# Shaping a minibinder for an Aquimarina HTH domain-containing protein

This site on an HTH domain-containing protein from Aquimarina poses a mixed chemical problem. Oily side chains lie among lysines and polar backbone groups, so a binder must cover the former without leaving the latter short of partners.

Target sequence: MNAALKQIRLIKRIDRLIRLKATGSPIEFASKLDISKATLHRTILAMKELDAPIIFDIKSNSYLYLNEVIFKFGFHANTSSDYNLDTKPRYKRKKIKKNIPVPKNETGMF

Starting minibinder, 83 residues: DAEVMRYVRQGRLPESEEGMERLRQYLAELIEKDPAYEELNQEANLMSAKEARKLRRKLFKSGLRAASMMVAFLLYQNFGEAN

In silico complex, binder last:
């Protein structure tokens, strides 16, 4: 497995354990992942550079995310909105591109 | 815990993982009992390593040894920076 894929797979494993609040201390977490503490810290720093809001929570003895995030990697099919009328934003695309909007349901937009 | 308090007075992290766990438990106790430590915990977790190093030193020089140690602990956990 090439180095880039190994790193991505490691990030996926780290992400899963952080979501479960099941990491423990750095040495415990590194042990679960079968890596060194140095590798763990480098990888967490890389995830933070990718905007992962990771902190260490002293009370629960675990890393956790400060807010909900999703790590997605790979090629994903585009999801179309069947909700749109024939003609979306009529004339000012900049404004209307946020429109998908709109409408109609506040929550269900892609 | 007399061993933890020695490290706190010295401004140095324990070298053993057992000592680190005892330090964590002590810091967790402070956070539960005192809103100022909870606020410090949250603020320090959001700092860069550079900012946290400055804060650790300022707190230690000011005699706030437990607060300095909390920042030092989070420097280690978040960035791997030991004594």
């Amino acid at each position: 497995m090439n180095a880039a894929l190994k790193q991505i797979r490691l990030i996926k494993r780290i992400d899963r354990l952080i979501r479960l609040k099941a990491t423990g201390s750095p040495i415990e977490f590194a042990s679960k992942l079968d890596i060194s503490k140095a590798t763990l810290h480098r990888t967490i720093l890389a995830m933070k550079e990718l905007d992962a809001p990771i902190i260490f929570d002293i009370k629960s003895n675990s890393y956790l995310y400060l807010n909900e995030v999703i790590f997605k990697f790979g090629f994903h099919a585009n999801t179309s909105s069947d909700y749109n009328l024939d003609t979306k934003p009529r004339y000012k695309r900049k404004k209307i591109k946020k429109n998908i909007p709109v409408p109609k349901n506040e929550t269900g937009m892609f | 815990d007399a061993e933890v308090m020695r490290y706190v007075r010295q401004g140095r992290l324990p070298e053993s993982e057992e000592g680190m766990e005892r330090l964590r438990q002590y810091l967790a106790e402070l956070i539960e009992k005192d809103p100022a430590y909870e606020e410090l915990n949250q603020e320090a977790n959001l700092m860069s390593a550079k900012e946290a190093r400055k804060l650790r030193r300022k707190l230690f020089k000011s005699g706030l040894r437990a607060a300095s140690m909390m920042v030092a602990f989070l420097l280690y956990q978040n960035f791997g920076e030991a004594n």

All structures and binding outcomes here are computed, not measured. Each candidate carries substitutions in the binder and is compared with its parent, the best design so far.

## 1. R24N and N41W

Q: Suppose R24N and N41W are present. Is the binder predicted to be poorer?

A: Yes, far poorer. The parent's Arg24, in helix 2, lies against target Ile58 and Asn61 and hydrogen-bonds to the Ile58 backbone. Binder Asn41, in helix 3, only grazes Ile58. Asparagine may lack arginine's reach, but no reliable complex emerges to confirm this.

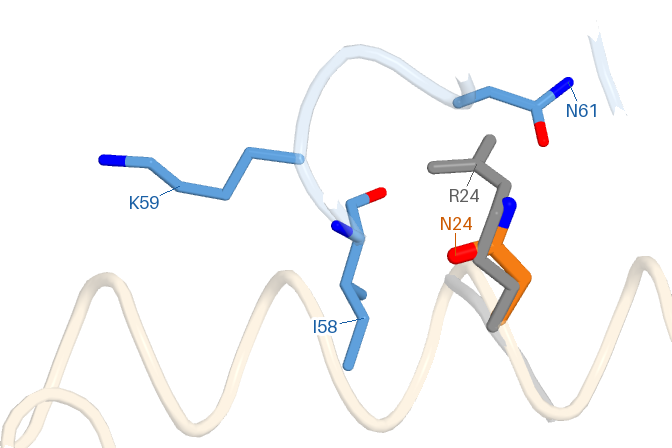
R24N overlaid on the parent's pose, with the old side chain gray, the new one orange, and target Ile58, Lys59 and Asn61 blue. In every panel, a dashed line is a polar contact in that particular model; the text goes by what most predictions agree on, which may be fewer bonds.

## 2. R24W and G80S

Q: Is predicted binding preserved with R24W and G80S?

A: No, it is greatly reduced, and the candidate cannot be placed with confidence. A rigid tryptophan ring may be unable to reproduce Arg24's hydrogen bond. Binder Gly80, a loop residue brushing target His41, changes too, so the cause is uncertain.

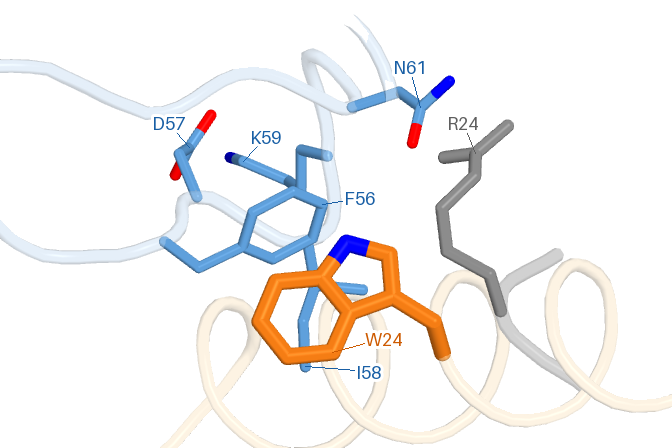
R24W overlaid on the parent's pose, near target Phe56, Ile58 and Asn61.

## 3. L46Q and R65P

Q: Is the candidate with L46Q and R65P predicted to outperform the parent?

A: Yes, and it becomes the new parent. In helix 3, Leu46 hardly reaches target Leu66, whereas the longer Gln46 rests against it. Binder position 65, in helix 5, has no lasting target contact as arginine or proline. The added packing may help, but neither substitution is tested alone.

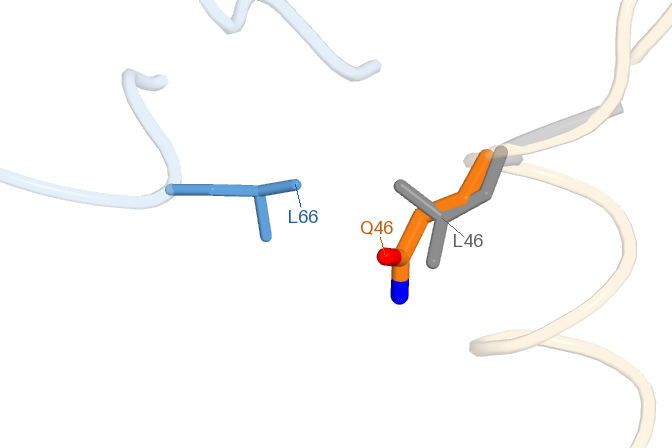
L46Q beside target Leu66.

## 4. L27Y and Q46V

Q: Do L27Y and Q46V favour or disfavour predicted binding?

A: They do neither, so the parent stays. The binder shifts, with Tyr27 in helix 2 meeting target Ile58 as leucine did. The shorter Val46 only skims target Ile55 and Leu66, suggesting that close packing from position 46 is dispensable here.

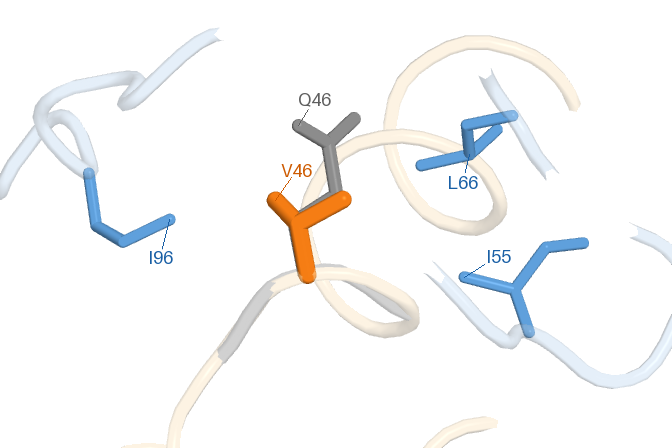
Q46V near target Ile55, Leu66 and Ile96, with the parent overlaid on the new pose.

## 5. N45I and F79Y

Q: What is the binding consequence of N45I and F79Y?

A: Sharply reduced predicted binding, in a different pose. The parent's Asn45, in helix 3, contacts target Ile55 and hydrogen-bonds to the Phe56 backbone. Isoleucine's side chain cannot make that bond and instead meets target Pro26 and Phe56. In helix 5, Phe79's packing against target Leu45 gives way to Tyr79's faint contacts with target Ile27 and Lys37.

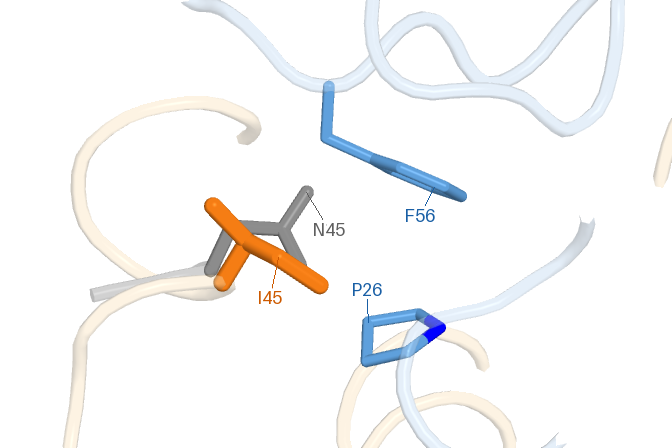
N45I near target Pro26 and Phe56, with the parent overlaid on the new pose.

## 6. F73Q and L74A

Q: Do F73Q and L74A make the binder stickier?

A: No, it is predicted to be much less sticky. In helix 5, Phe73 covers target Phe56 and Ile58, and Leu74 also meets Ile58. Gln73 keeps only Ile58, while Ala74 makes no lasting contact. As the binder shifts, its Arg24 gains target Phe56 and its Ala28 loses target Lys59. Lost hydrophobic cover is a likely cause.

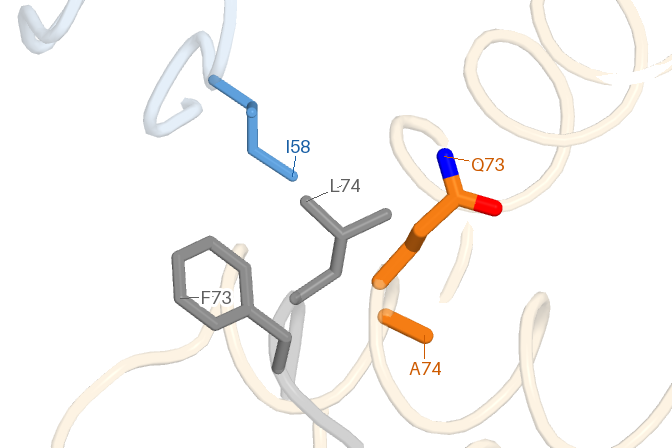
F73Q and L74A around target Ile58, with the parent overlaid on the new pose.

## 7. E32W and N45Y

Q: Suppose the binder carries E32W and N45Y. Is it expected to bind more poorly?

A: Yes, much more poorly, with no dependable pose. Glu32, in helix 2, only brushes target Lys59 in the parent, while Asn45 bonds to the target's strand backbone. A bulky tyrosine may disrupt that bond, though the tryptophan could also contribute.

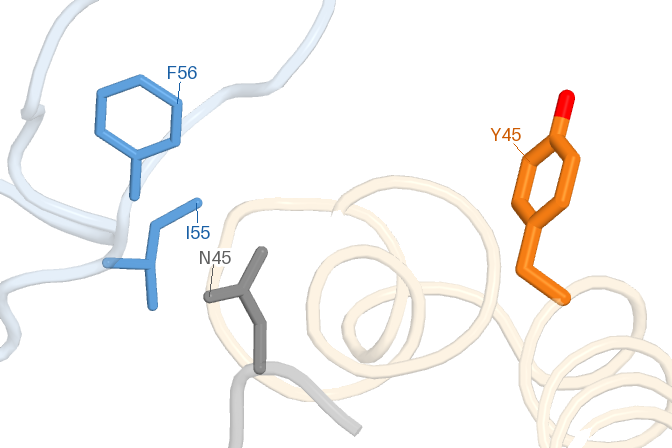
N45Y overlaid on the parent's pose, beside target Ile55 and Phe56.

## 8. N41A and Q77P

Q: Does predicted binding hold up with N41A and Q77P?

A: No, it falls steeply, leaving no trustworthy pose. Binder Asn41 has little contact to lose. Gln77, in helix 5, lies against target Pro26 and Phe56, and its backbone hydrogen-bonds to target His41 and Tyr63. Proline lacks an amide hydrogen and may distort this helical turn.

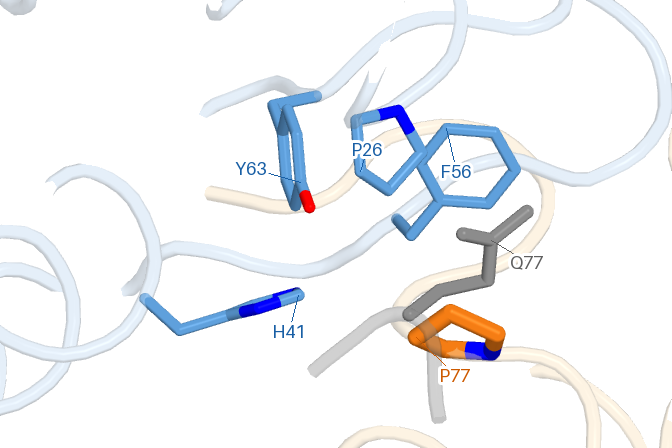
Q77P overlaid on the parent's pose, among target Pro26, His41, Phe56 and Tyr63.

## 9. R24K and Q46M

Q: Is it fair to say that R24K with Q46M outperforms the parent?

A: No, it is predicted to fall far short, and its placement is uncertain. Lysine keeps Arg24's charge but lacks its branched hydrogen-bonding group, so charge alone may not suffice beside target Ile58 and Asn61. Replacing Gln46 next to target Leu66 may also matter.

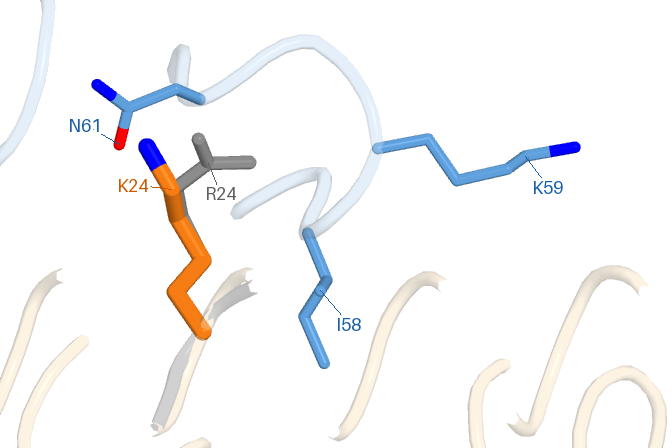
R24K overlaid on the parent's pose, near target Ile58, Lys59 and Asn61.

## 10. I31M and Q77P

Q: Do I31M and Q77P favour or disfavour modelled binding?

A: They strongly disfavour it. Met31, in helix 2, keeps isoleucine's contacts with target Ile58 and Lys59, but Pro77 retains only the bond to target His41. The shifted binder also loses Asn45's bond to target Phe56 and Tyr76's backbone bond to His41. New contacts with target Phe56 and Pro103 apparently cannot compensate.

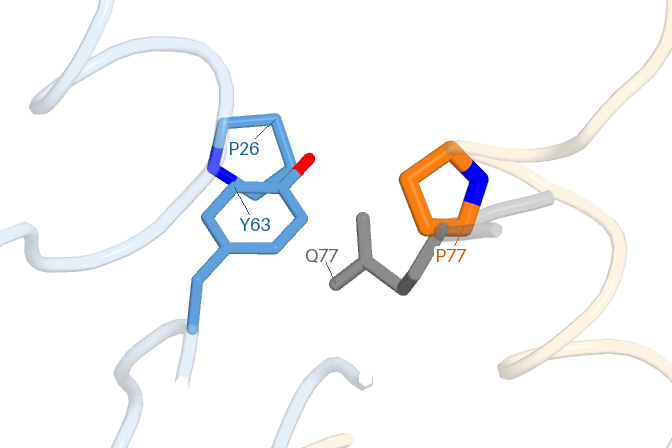
Q77P near target Pro26 and Tyr63, with the parent overlaid on the new pose.

## 11. N45W and N78L

Q: What do N45W and N78L mean for binding?

A: Much weaker predicted binding, without a credible pose. The parent's Asn45 and Asn78, the latter in helix 5, both hydrogen-bond to the backbone of target Phe56. Leucine's side chain cannot do so, which may leave a buried polar group unpartnered just as tryptophan adds bulk nearby.

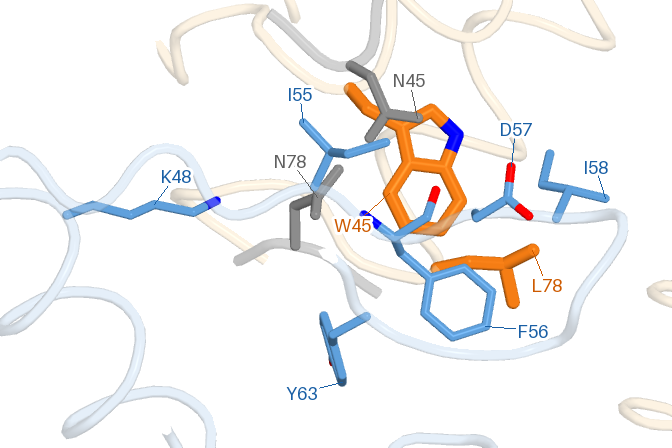
N45W and N78L overlaid on the parent's pose, near target Lys48, Ile55, Phe56 and Tyr63.

## 12. R24Q and A28M

Q: Is the binder stickier with R24Q and A28M?

A: No, it is predicted to be far less sticky. In a shifted pose, Gln24 keeps the bond to target Ile58, bonds to Asn61 and meets Phe56. Met28, in helix 2, adds target Ile58 to alanine's Lys59 contact, and the backbone of binder Asn78 bonds to target Lys48. These contacts do not explain the decline.

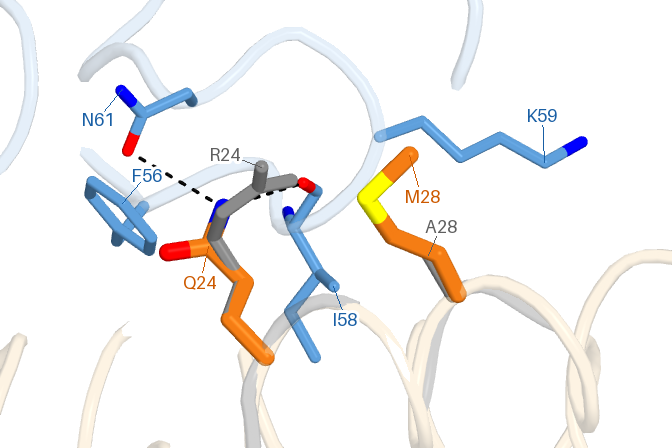
R24Q and A28M near target Phe56, Ile58, Lys59 and Asn61, with the parent overlaid on the new pose.

## 13. Q77L and N78I

Q: Suppose Q77L and N78I are introduced. Does predicted binding suffer?

A: Yes, severely, and no convincing complex forms. Isoleucine cannot supply Asn78's side-chain bond to target Phe56, and its branched shape suits helices only modestly. Leu77 might also disturb the fit near target Pro26 and Tyr63.

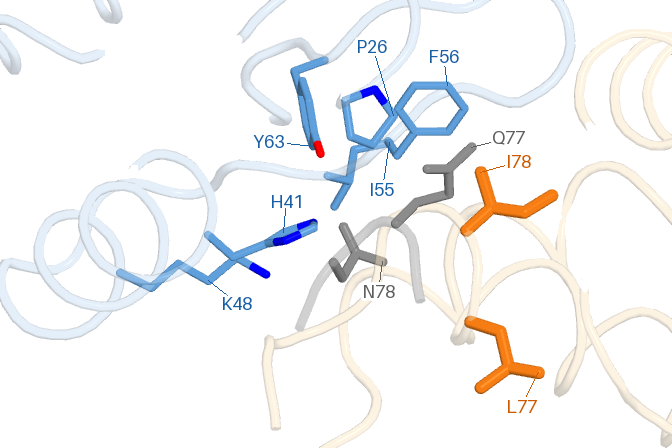
Q77L and N78I overlaid on the parent's pose, near target Pro26, His41, Phe56 and Tyr63.

## 14. A28L and N45W

Q: Is computed binding preserved with A28L and N45W?

A: No, it is reduced. Leu28 still meets target Lys59, while Trp45 keeps target Ile55 and the Phe56 backbone bond and adds Leu66. The binder shifts: its Glu38 gains a salt bridge to Lys59, but its Ile31 and Gln46 lose Lys59 and Leu66, respectively. The retained bond may explain why this candidate suffers less than others altered at position 45.

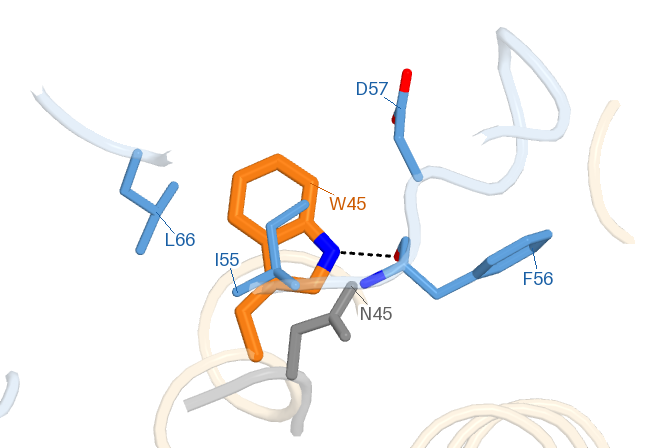
N45W near target Ile55, Phe56 and Leu66, with the parent overlaid on the new pose.

## 15. L27Y and F79L

Q: Is L27Y with F79L expected to outperform the parent?

A: No, it underperforms by a wide margin. Tyr27 still meets target Ile58, but Leu79 only skims target His41, Leu45 and Lys48, where phenylalanine sat firmly against Leu45. The shifted binder's Ala28 also loses target Lys59. Since candidate 4 tolerates L27Y, suspicion falls on F79L, though it is not isolated.

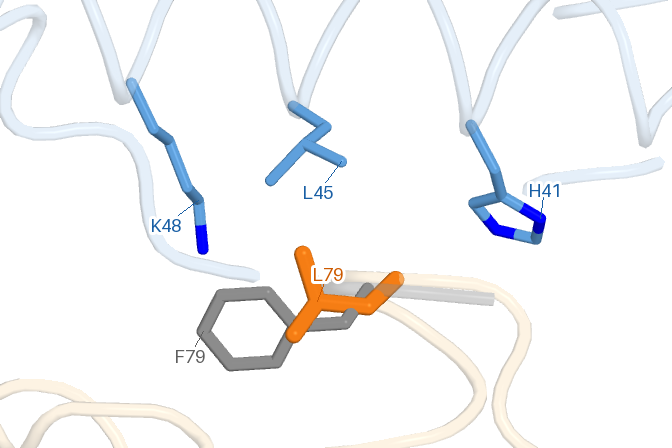
F79L near target His41, Leu45 and Lys48, with the parent overlaid on the new pose.

## 16. L27I and I31M

Q: Do L27I and I31M help or hinder predicted binding?

A: They hinder it. Both helix 2 residues still contact target Ile58, and Met31 keeps Lys59. The pose shifts, with target Lys59 losing binder Ala28 and forming a salt bridge with binder Glu38. Side-chain shape may matter, but the contacts offer no clear cause.

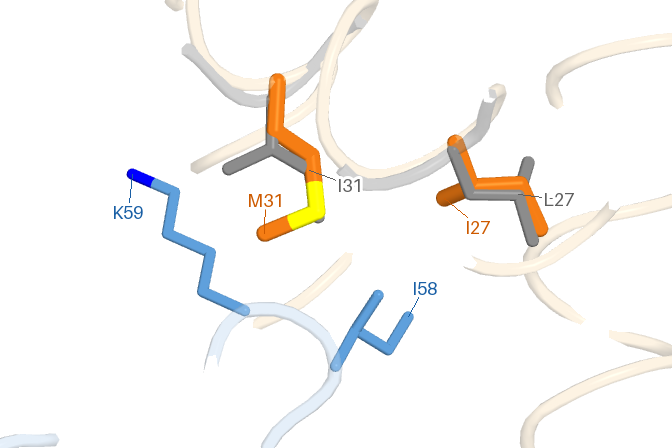
L27I and I31M beside target Ile58 and Lys59, with the parent overlaid on the new pose.

## 17. K33E and Q77A

Q: What is the binding consequence of K33E and Q77A?

A: Enhanced predicted binding, so both are kept. Position 33, in helix 2, has no lasting target contact before or after. Ala77 gives up target Pro26 and His41 but retains Phe56 and its backbone bond to Tyr63. As the binder shifts, its Tyr76 takes over Pro26, its Arg24 gains Phe56, and its Asn78 backbone bonds to target Lys48. Small, helix-friendly alanine may permit this fit, though the charge reversal could contribute.

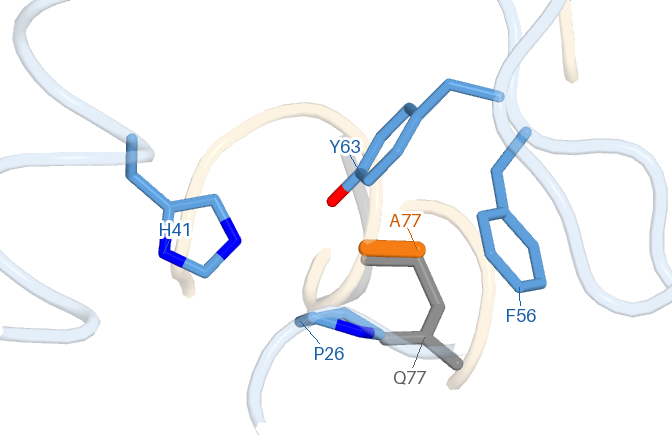
Q77A among target Pro26, His41, Phe56 and Tyr63.

## What this target wants

Candidate 17 is the best overall, carrying K33E, L46Q, R65P and Q77A. It is predicted to bind far better than the starting design, with a confidently modelled interface.

Final sequence: DAEVMRYVRQGRLPESEEGMERLRQYLAELIEEDPAYEELNQEANQMSAKEARKLRRKLFKSGLPAASMMVAFLLYANFGEAN

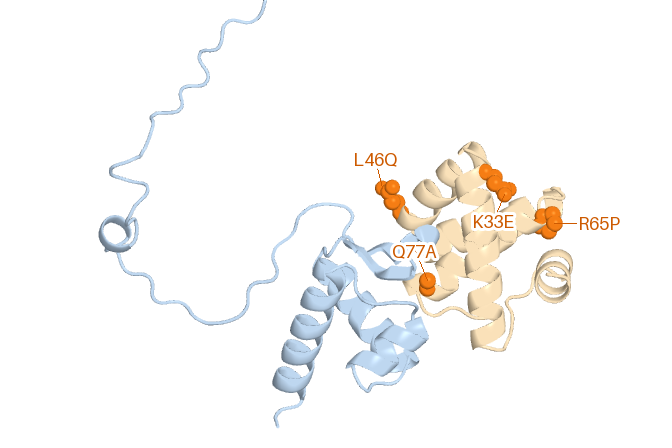
The final complex, with the target pale blue, the binder pale orange and the substituted side chains as orange spheres.

The predictions favour hydrophobic cover combined with hydrogen bonds to the target's backbone. Binder Leu27, Ile31, Phe73 and Leu74 surround target Ile58, Phe73 also covers target Phe56, and binder Phe79 rests on target Leu45. Binder Arg24 bonds to the Ile58 backbone, and the amides of Asn45 and Asn78 to that of Phe56. Binder Glu17 and Tyr76 engage target Lys37, though neither is varied.

Because substitutions come in pairs, individual preferences remain inferences. The predictions favour arginine at binder position 24, asparagine at 45 and 78, phenylalanine at 73 and 79, and a small helix-forming residue at 77. They argue against proline at 77, bulky or oily replacements for the two asparagines, and trimming the hydrophobic side chains around target Phe56 and Ile58.